Interviewer: The target is GTP cyclohydrolase 1 feedback regulatory protein: MPYILVKGNLAPFVDNPFWKVSVSGLKSEDITQLERFSCEISNQVTVQYYKHPCVILTALEVLGYQVVASTTAGQNEFLWTMRKEFPEPEPDDGKLV

The starting design is an 85-residue minibinder: DNSGLPLSLRELRSVAIRLAIHFAMQYVKENGISSDSAKAYRVAEEAIDIAEEIVEENKDNENITAADVLEMFEKRFDKAVKKLQ

This is the structural model for those sequences.
């Protein structure tokens, strides 16, 4: 399924000045495309980024994901469900018919 | 030198991120900066940006070690925080 789950904070933590975004369900090719953001793999299915959620969400939209649901998961914890649209981006308009 | 073994790309990322966290938190604590302040966030963001630069520059470097990463990070971080003064 082309769904991923994104979890992050929208306000700073009191004792830690780092944004933390966890993304679950990414394929290896998408992880490679996001290599420019330093990341840690927390387990075999979850990748952590130390960037503001807006940065990561925007990068995922460039890869073709769209937010289809959002909810809170607790104090200062938000969850976004994103889905990758079909088809993949095609080669540009080299075919003028 | 005998300082360490070459890092895999996964290890390179891990070392760079851990250094970013360590140096940013140490700087914020040593300078009495509130962790929920704009300055603390600028320091943390700069540290993460430096980690990203080091990983990108060395992703194809088969011989990079943790000691190399530390040396590069420390120099760049020291320069960066002087600019934040």
């Amino acid at each position: 399924m082309p769904y991923i789950l994104v979890k992050g904070n929208l306000a700073p933590f009191v004792d830690n000045p780092f944004w933390k975004v966890s993304v679950s369900g990414l394929k290896s090719e998408d992880i490679t495309q996001l290599e420019r953001f330093s990341c840690e793999i927390s387990n075999q299915v979850t990748v952590q980024y130390y960037k503001h959620p807006c940065v990561i969400l925007t990068a995922l939209e460039v890869l073709g994901y769209q937010v289809v649901a959002s909810t809170t998961a607790g104090q200062n914890e938000f969850l976004w469900t994103m889905r990758k649209e079909f088809p993949e981006p095609e080669p540009d308009d080299g075919k003028l018919v | 030198d005998n300082s360490g073994l070459p890092l895999s790309l996964r290890e390179l990322r891990s070392v760079a991120i851990r250094l970013a966290i360590h140096f940013a938190m140490q700087y914020v604590k040593e300078n009495g900066i509130s962790s929920d302040s704009a300055k603390a966030y600028r320091v943390a963001e700069e540290a993460i940006d430096i980690a990203e630069e080091i990983v990108e520059e060395n992703k194809d470097n088969e011989n990079i070690t943790a000691a190399d990463v530390l040396e590069m990070f420390e120099k760049r971080f020291d320069k960066a925080v002087k600019k934040l003064q």

What does the site look like?

Designer: It is mostly loops. One part of the target offers P12, F13, V14, D15, P17, F18 and W19, a largely nonpolar group. The other is more polar, with E35, R36, F37, S38, Y50 and K51 in loops and C39 and E40 in a strand. All the structures and shifts in binding we discuss come from computation, not measurement.

Interviewer: Each trial mutates the best design so far, the template. What does A44M+I48Q do in the binder's helix 2?

Designer: The predicted effect is negative. One mutation lengthens a tiny side chain and the other makes a nonpolar one polar. Neither the starting design nor this variant is placed reliably on the target, so contacts cannot explain the result.

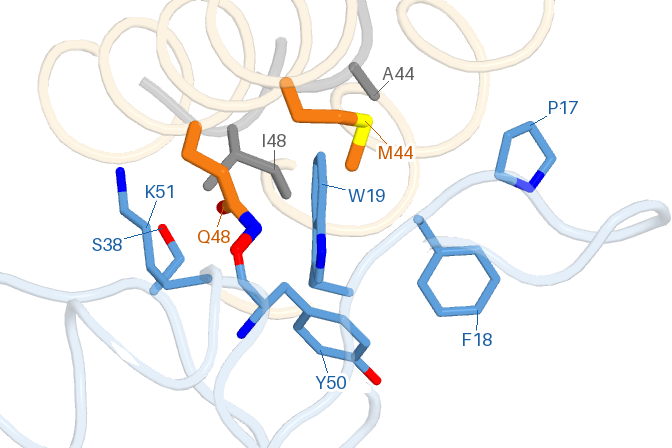
I48Q+A44M near target F18, W19 and Y50, with old side chains in gray, new ones in orange and target residues in blue. Here and below, any dashes link polar atoms that lie close in one sampled model; the description keeps to bonds found in a majority of the models.

Interviewer: And S35R+A44W?

Designer: Its predicted effect is also negative. The binder gains a long, charged arginine in a loop and a bulky ring on helix 2, and its position on the target remains uncertain.

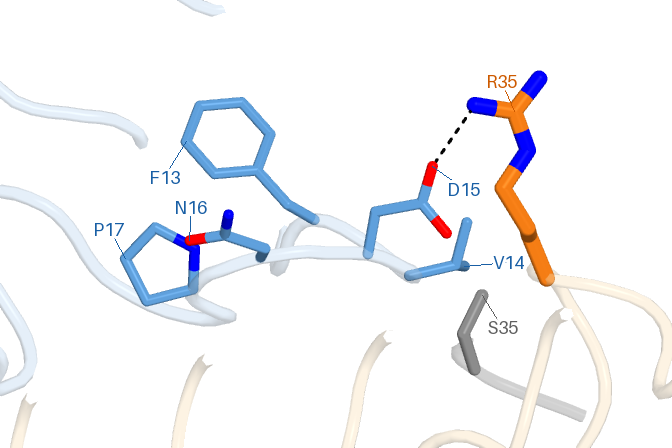
S35R beside target F13, V14 and D15.

Interviewer: What about A44L+E52T, both in helix 2?

Designer: Again the prediction is negative. Leucine adds bulk while threonine removes a charge, but there is no dependable complex in which to interpret either.

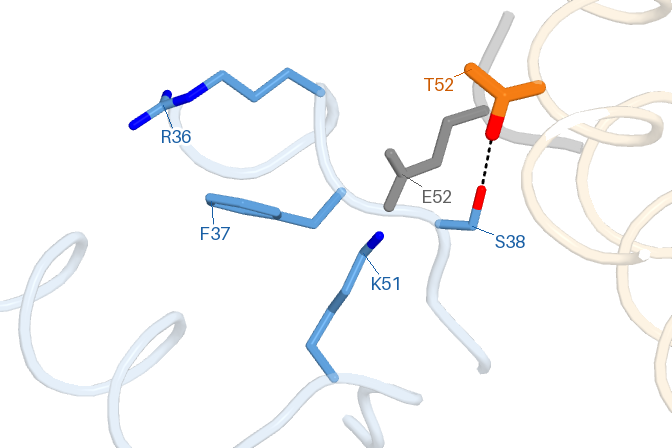
E52T with target F37, S38 and K51.

Interviewer: How does R76K fare, in helix 3?

Designer: It has a negative predicted effect, although the charge is conserved. With no trustworthy contacts to show why, the cause stays open. The starting design is still the template.

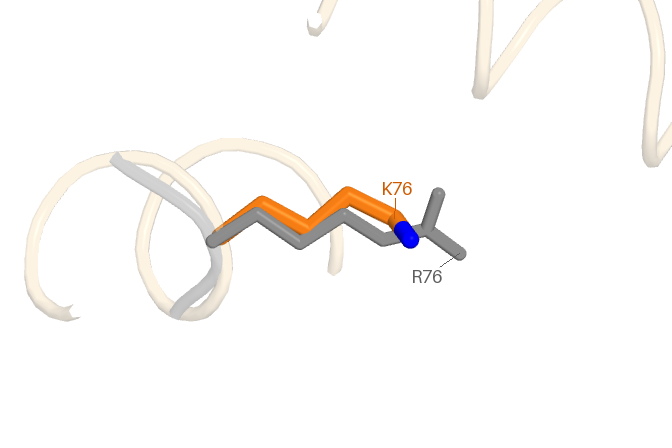
R76K, with the old binder laid onto the new pose and no target residue near enough to draw.

Interviewer: What comes of R18K+A51S?

Designer: The predicted effect is positive, and the pair enters the template. The binder now takes up a credible position, with its S51, on helix 2, hydrogen bonding to target S38. Alanine has no hydroxyl for such a bond, so serine may help locate the helix. Binder K18, on helix 1, makes no consistent contact, but the trial cannot divide the credit.

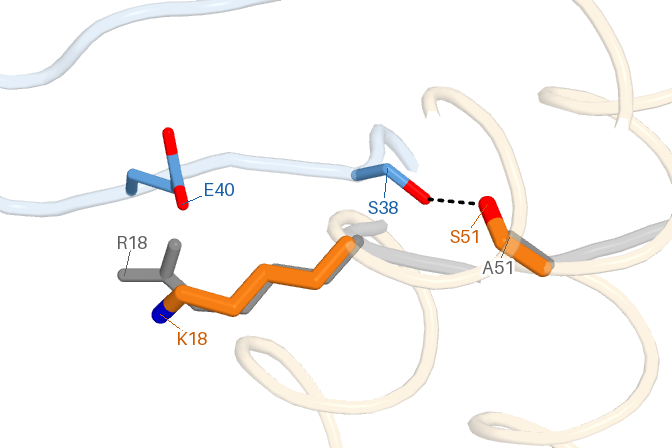
A51S+R18K with target S38 and E40.

Interviewer: From there, what does I17R+Y41L do?

Designer: It is strongly negative in the prediction. In the template, I17 on helix 1 rests against target S38, C39, E40 and Y50, while Y41 on helix 2 grazes target P17 and W19. The variant loses its defined placement. Crowding a charge into a packed spot could be costly, though the leucine may contribute too.

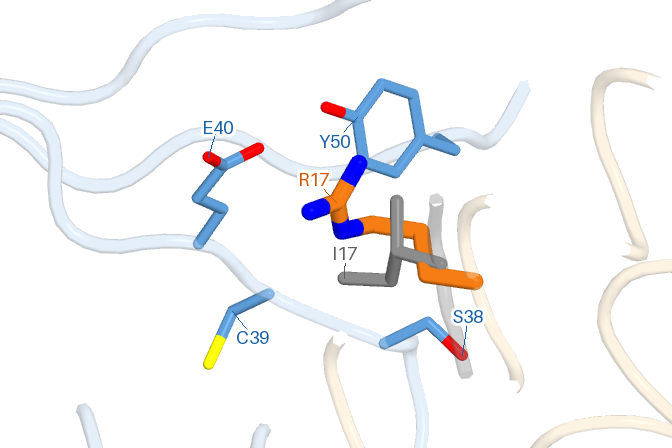
I17R among target S38, C39, E40 and Y50.

Interviewer: And Y41F+A44I?

Designer: The predicted effect is negative, and the binder's placement again becomes unreliable. Its A44 sits against target P17 and F18, where a branched isoleucine plausibly lacks room. Binder Y41 loses its hydroxyl at the same time, so that is only an inference.

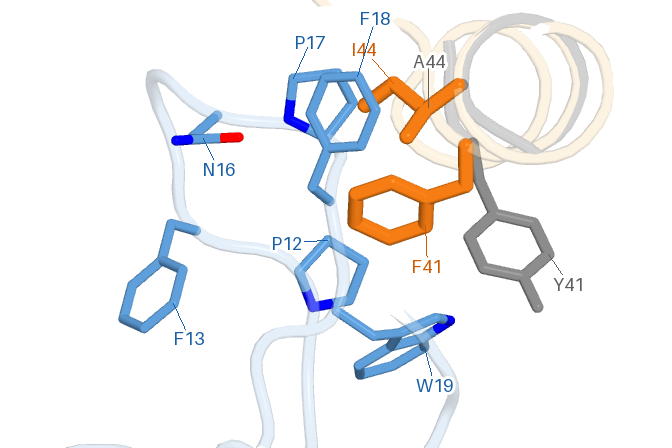
Y41F+A44I laid onto the earlier design's pose, near target P17, F18 and W19.

Interviewer: What happens with I21K, on helix 1?

Designer: This single mutation has a positive predicted effect and is carried forward. Isoleucine lies against target F18 and Y50. Lysine keeps both contacts and adds a salt bridge to target E40 and a hydrogen bond to target Y50. It seems to suit this boundary, offering a hydrocarbon stem to the rings and a charged tip to the polar groups.

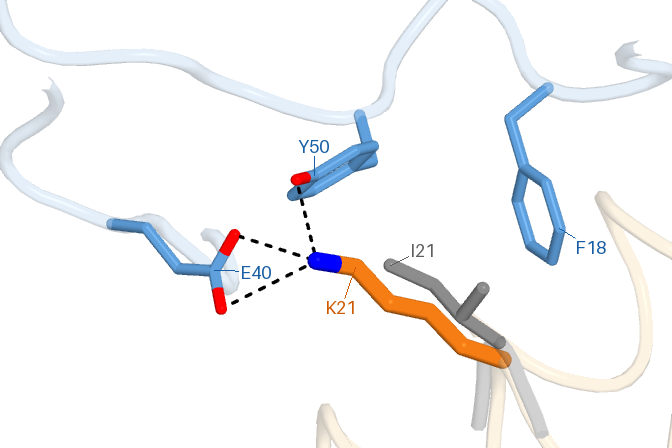
I21K with target F18, E40 and Y50.

Interviewer: How about M25L+D36V?

Designer: The prediction is essentially neutral, so the template stays. At binder position 25, on helix 1, leucine covers target P17 and F18 as methionine does. Binder loop residue 36 trades target V14 for P12, and binder Y41 picks up target F18. The packing is rearranged with no evident net gain.

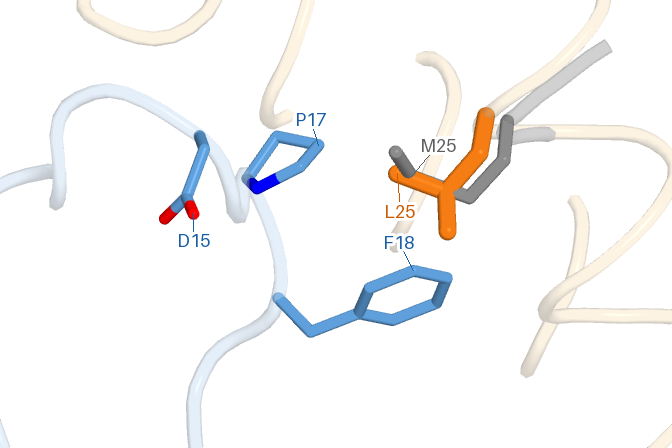
M25L beside target D15, P17 and F18.

Interviewer: What does I17L+Y41P give?

Designer: A positive predicted effect, and both mutations join the template. Binder L17 meets target E40 and Y50, whereas isoleucine in the preceding template meets S38, C39 and E40. Binder P41 retains tyrosine's contacts with target P12 and W19 but drops P17, and binder S35 leaves target D15. Proline is often tolerated near the start of a helix and packs well against aromatic rings, but the contacts do not clearly explain the gain.

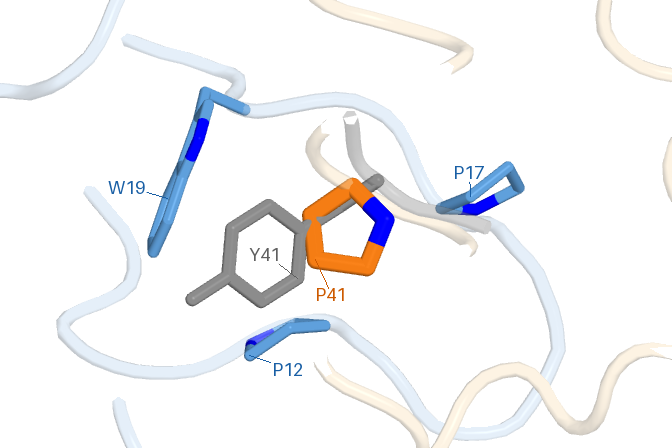
Y41P with target P12, P17 and W19.

Interviewer: And R13K+A44L?

Designer: Here the predicted effect is large and negative. The template's R13, on helix 1, forms a salt bridge with target E35, and its A44 nestles against target P17 and F18. The variant has no convincing placement. Lysine may reach the acid less well, or leucine may force the surfaces apart.

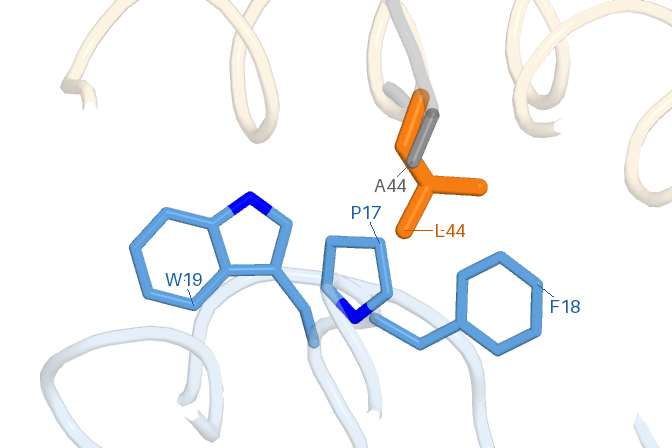
A44L next to target P17, F18 and W19.

Interviewer: What about D60H, in a binder loop?

Designer: Its predicted effect is about neutral, and it is not kept. Neither aspartate nor histidine engages the target consistently, which fits that result.

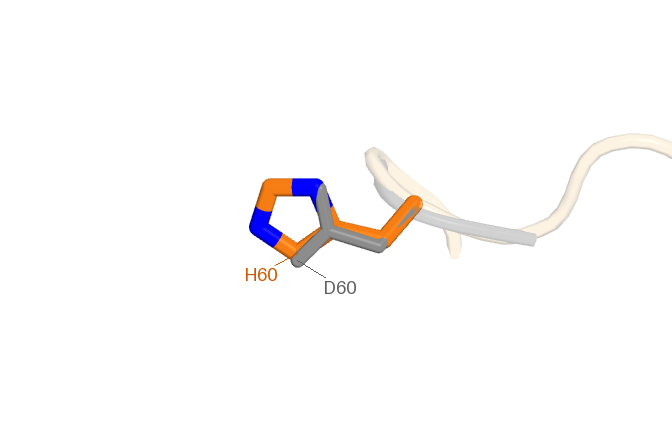
D60H, with no target residue close enough to show.

Interviewer: How does K21I+E52D turn out?

Designer: Strongly negative, by prediction. Binder I21 touches only target F18, giving up E40 and Y50. On helix 2, binder E52 lies against target F37 and S38, hydrogen bonds to the S38 backbone and pairs with target K51. The shorter aspartate keeps the salt bridge and a bond to S38, but loses the packing. Elsewhere, binder I48 gains contact with target K51, while binder E45 loses its hydrogen bond to target W19. The earlier I21K trial suggests that removing lysine matters, but the aspartate's share is unknown.

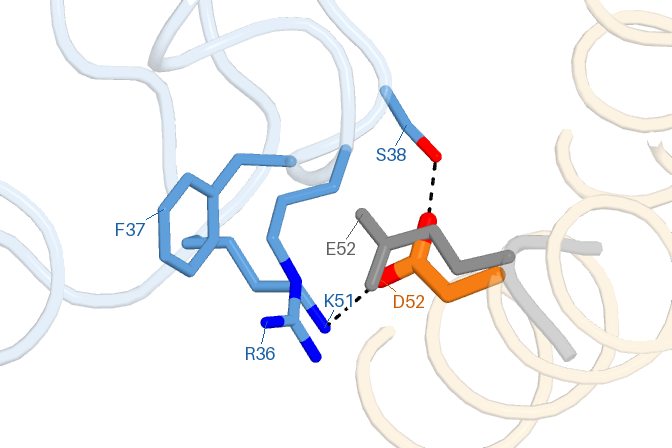
E52D beside target F37, S38 and K51.

Interviewer: And A40S+P41S, early in helix 2?

Designer: The predicted effect is negligible, leaving the template unchanged. Binder residue 40 only brushes target P17 either way. Serine at 41 skims target P12, P17 and W19, where proline sits firmly against P12 and W19. New contacts from binder S35 to target D15 and from binder I48 to target K51 may compensate.

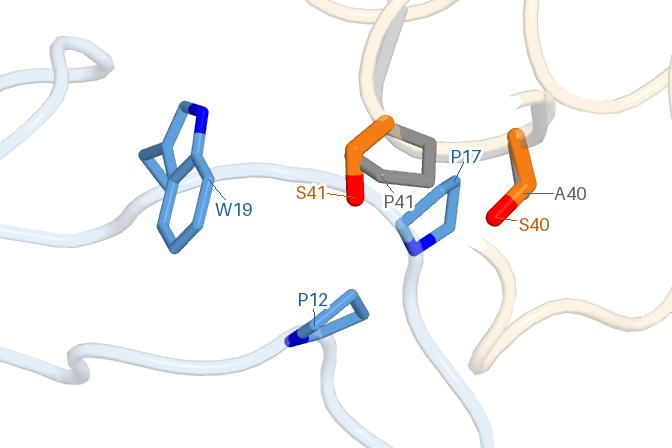
P41S+A40S near target P12, P17 and W19.

Interviewer: What does K21Y do?

Designer: It has a large negative predicted effect. Tyrosine still meets target F18, but the salt bridge to target E40 and all contact with target Y50 disappear. Binder S35 also loses its hydrogen bond to the backbone of target V14. Like isoleucine, tyrosine apparently supplies nonpolar surface without replacing lysine's charged tip.

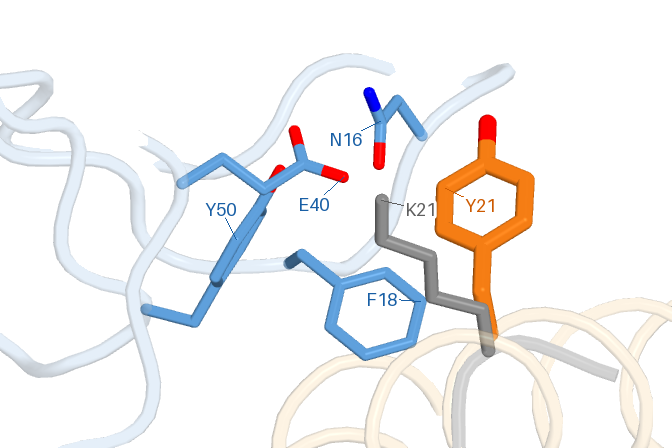
K21Y with target F18, E40 and Y50.

Interviewer: And R13N?

Designer: The prediction is negative. Asparagine hydrogen bonds to the backbone of target C39, but arginine's salt bridge to target E35 is gone. The short, neutral amide seems a poor exchange for that charge pair, and the template keeps arginine.

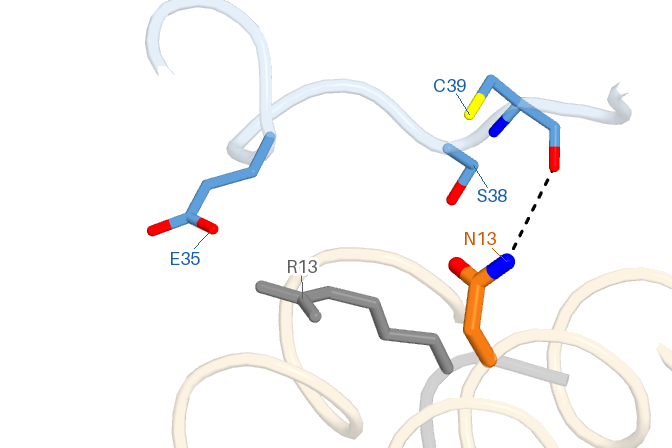
R13N near target E35, S38 and C39.

Interviewer: Which design comes out best overall?

Designer: The one carrying I17L+R18K+I21K+Y41P+A51S. Its predicted binding is far better than the starting design's, and its interface is modelled with confidence. Its sequence is: DNSGLPLSLRELRSVALKLAKHFAMQYVKENGISSDSAKAPRVAEEAIDISEEIVEENKDNENITAADVLEMFEKRFDKAVKKLQ

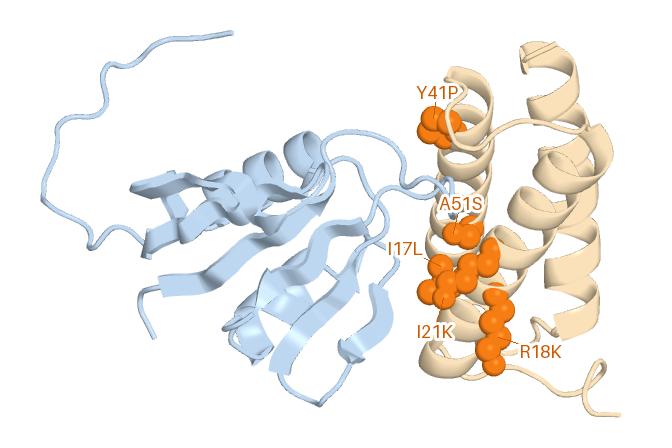
The final complex, with the target in pale blue, the binder in pale orange and side chains that differ from the start as orange spheres.

Interviewer: So what does this target want from a binder?

Designer: The predictions favor two helices that cover its nonpolar loop and pair with the nearby charges. On binder helix 1, single mutations give the clearest evidence: lysine at 21 to span target F18, Y50 and E40, and arginine at 13 to reach target E35. Nonpolar side chains fill in, with binder L17 against target E40 and Y50, and binder A24 and M25 around target F18.

On helix 2, the favored design puts a compact P41 against target P12 and W19, a small A44 against target P17 and F18, and I48 against target F18 and Y50. Polar contacts surround these. Binder E45 bonds to target W19, binder S51 and E52 to target S38, and binder D49 and E52 pair with target K51. In the binder's loop, S35 holds the backbone of target V14.

The predictions argue against isoleucine or tyrosine at binder position 21 and asparagine at 13. Arginine at 17 and shorter side chains at 52 are suspect, though seen only in pairs. Bulk at 44 is also best avoided: it always comes with a second mutation, but every variant that enlarges this alanine is predicted to fare worse.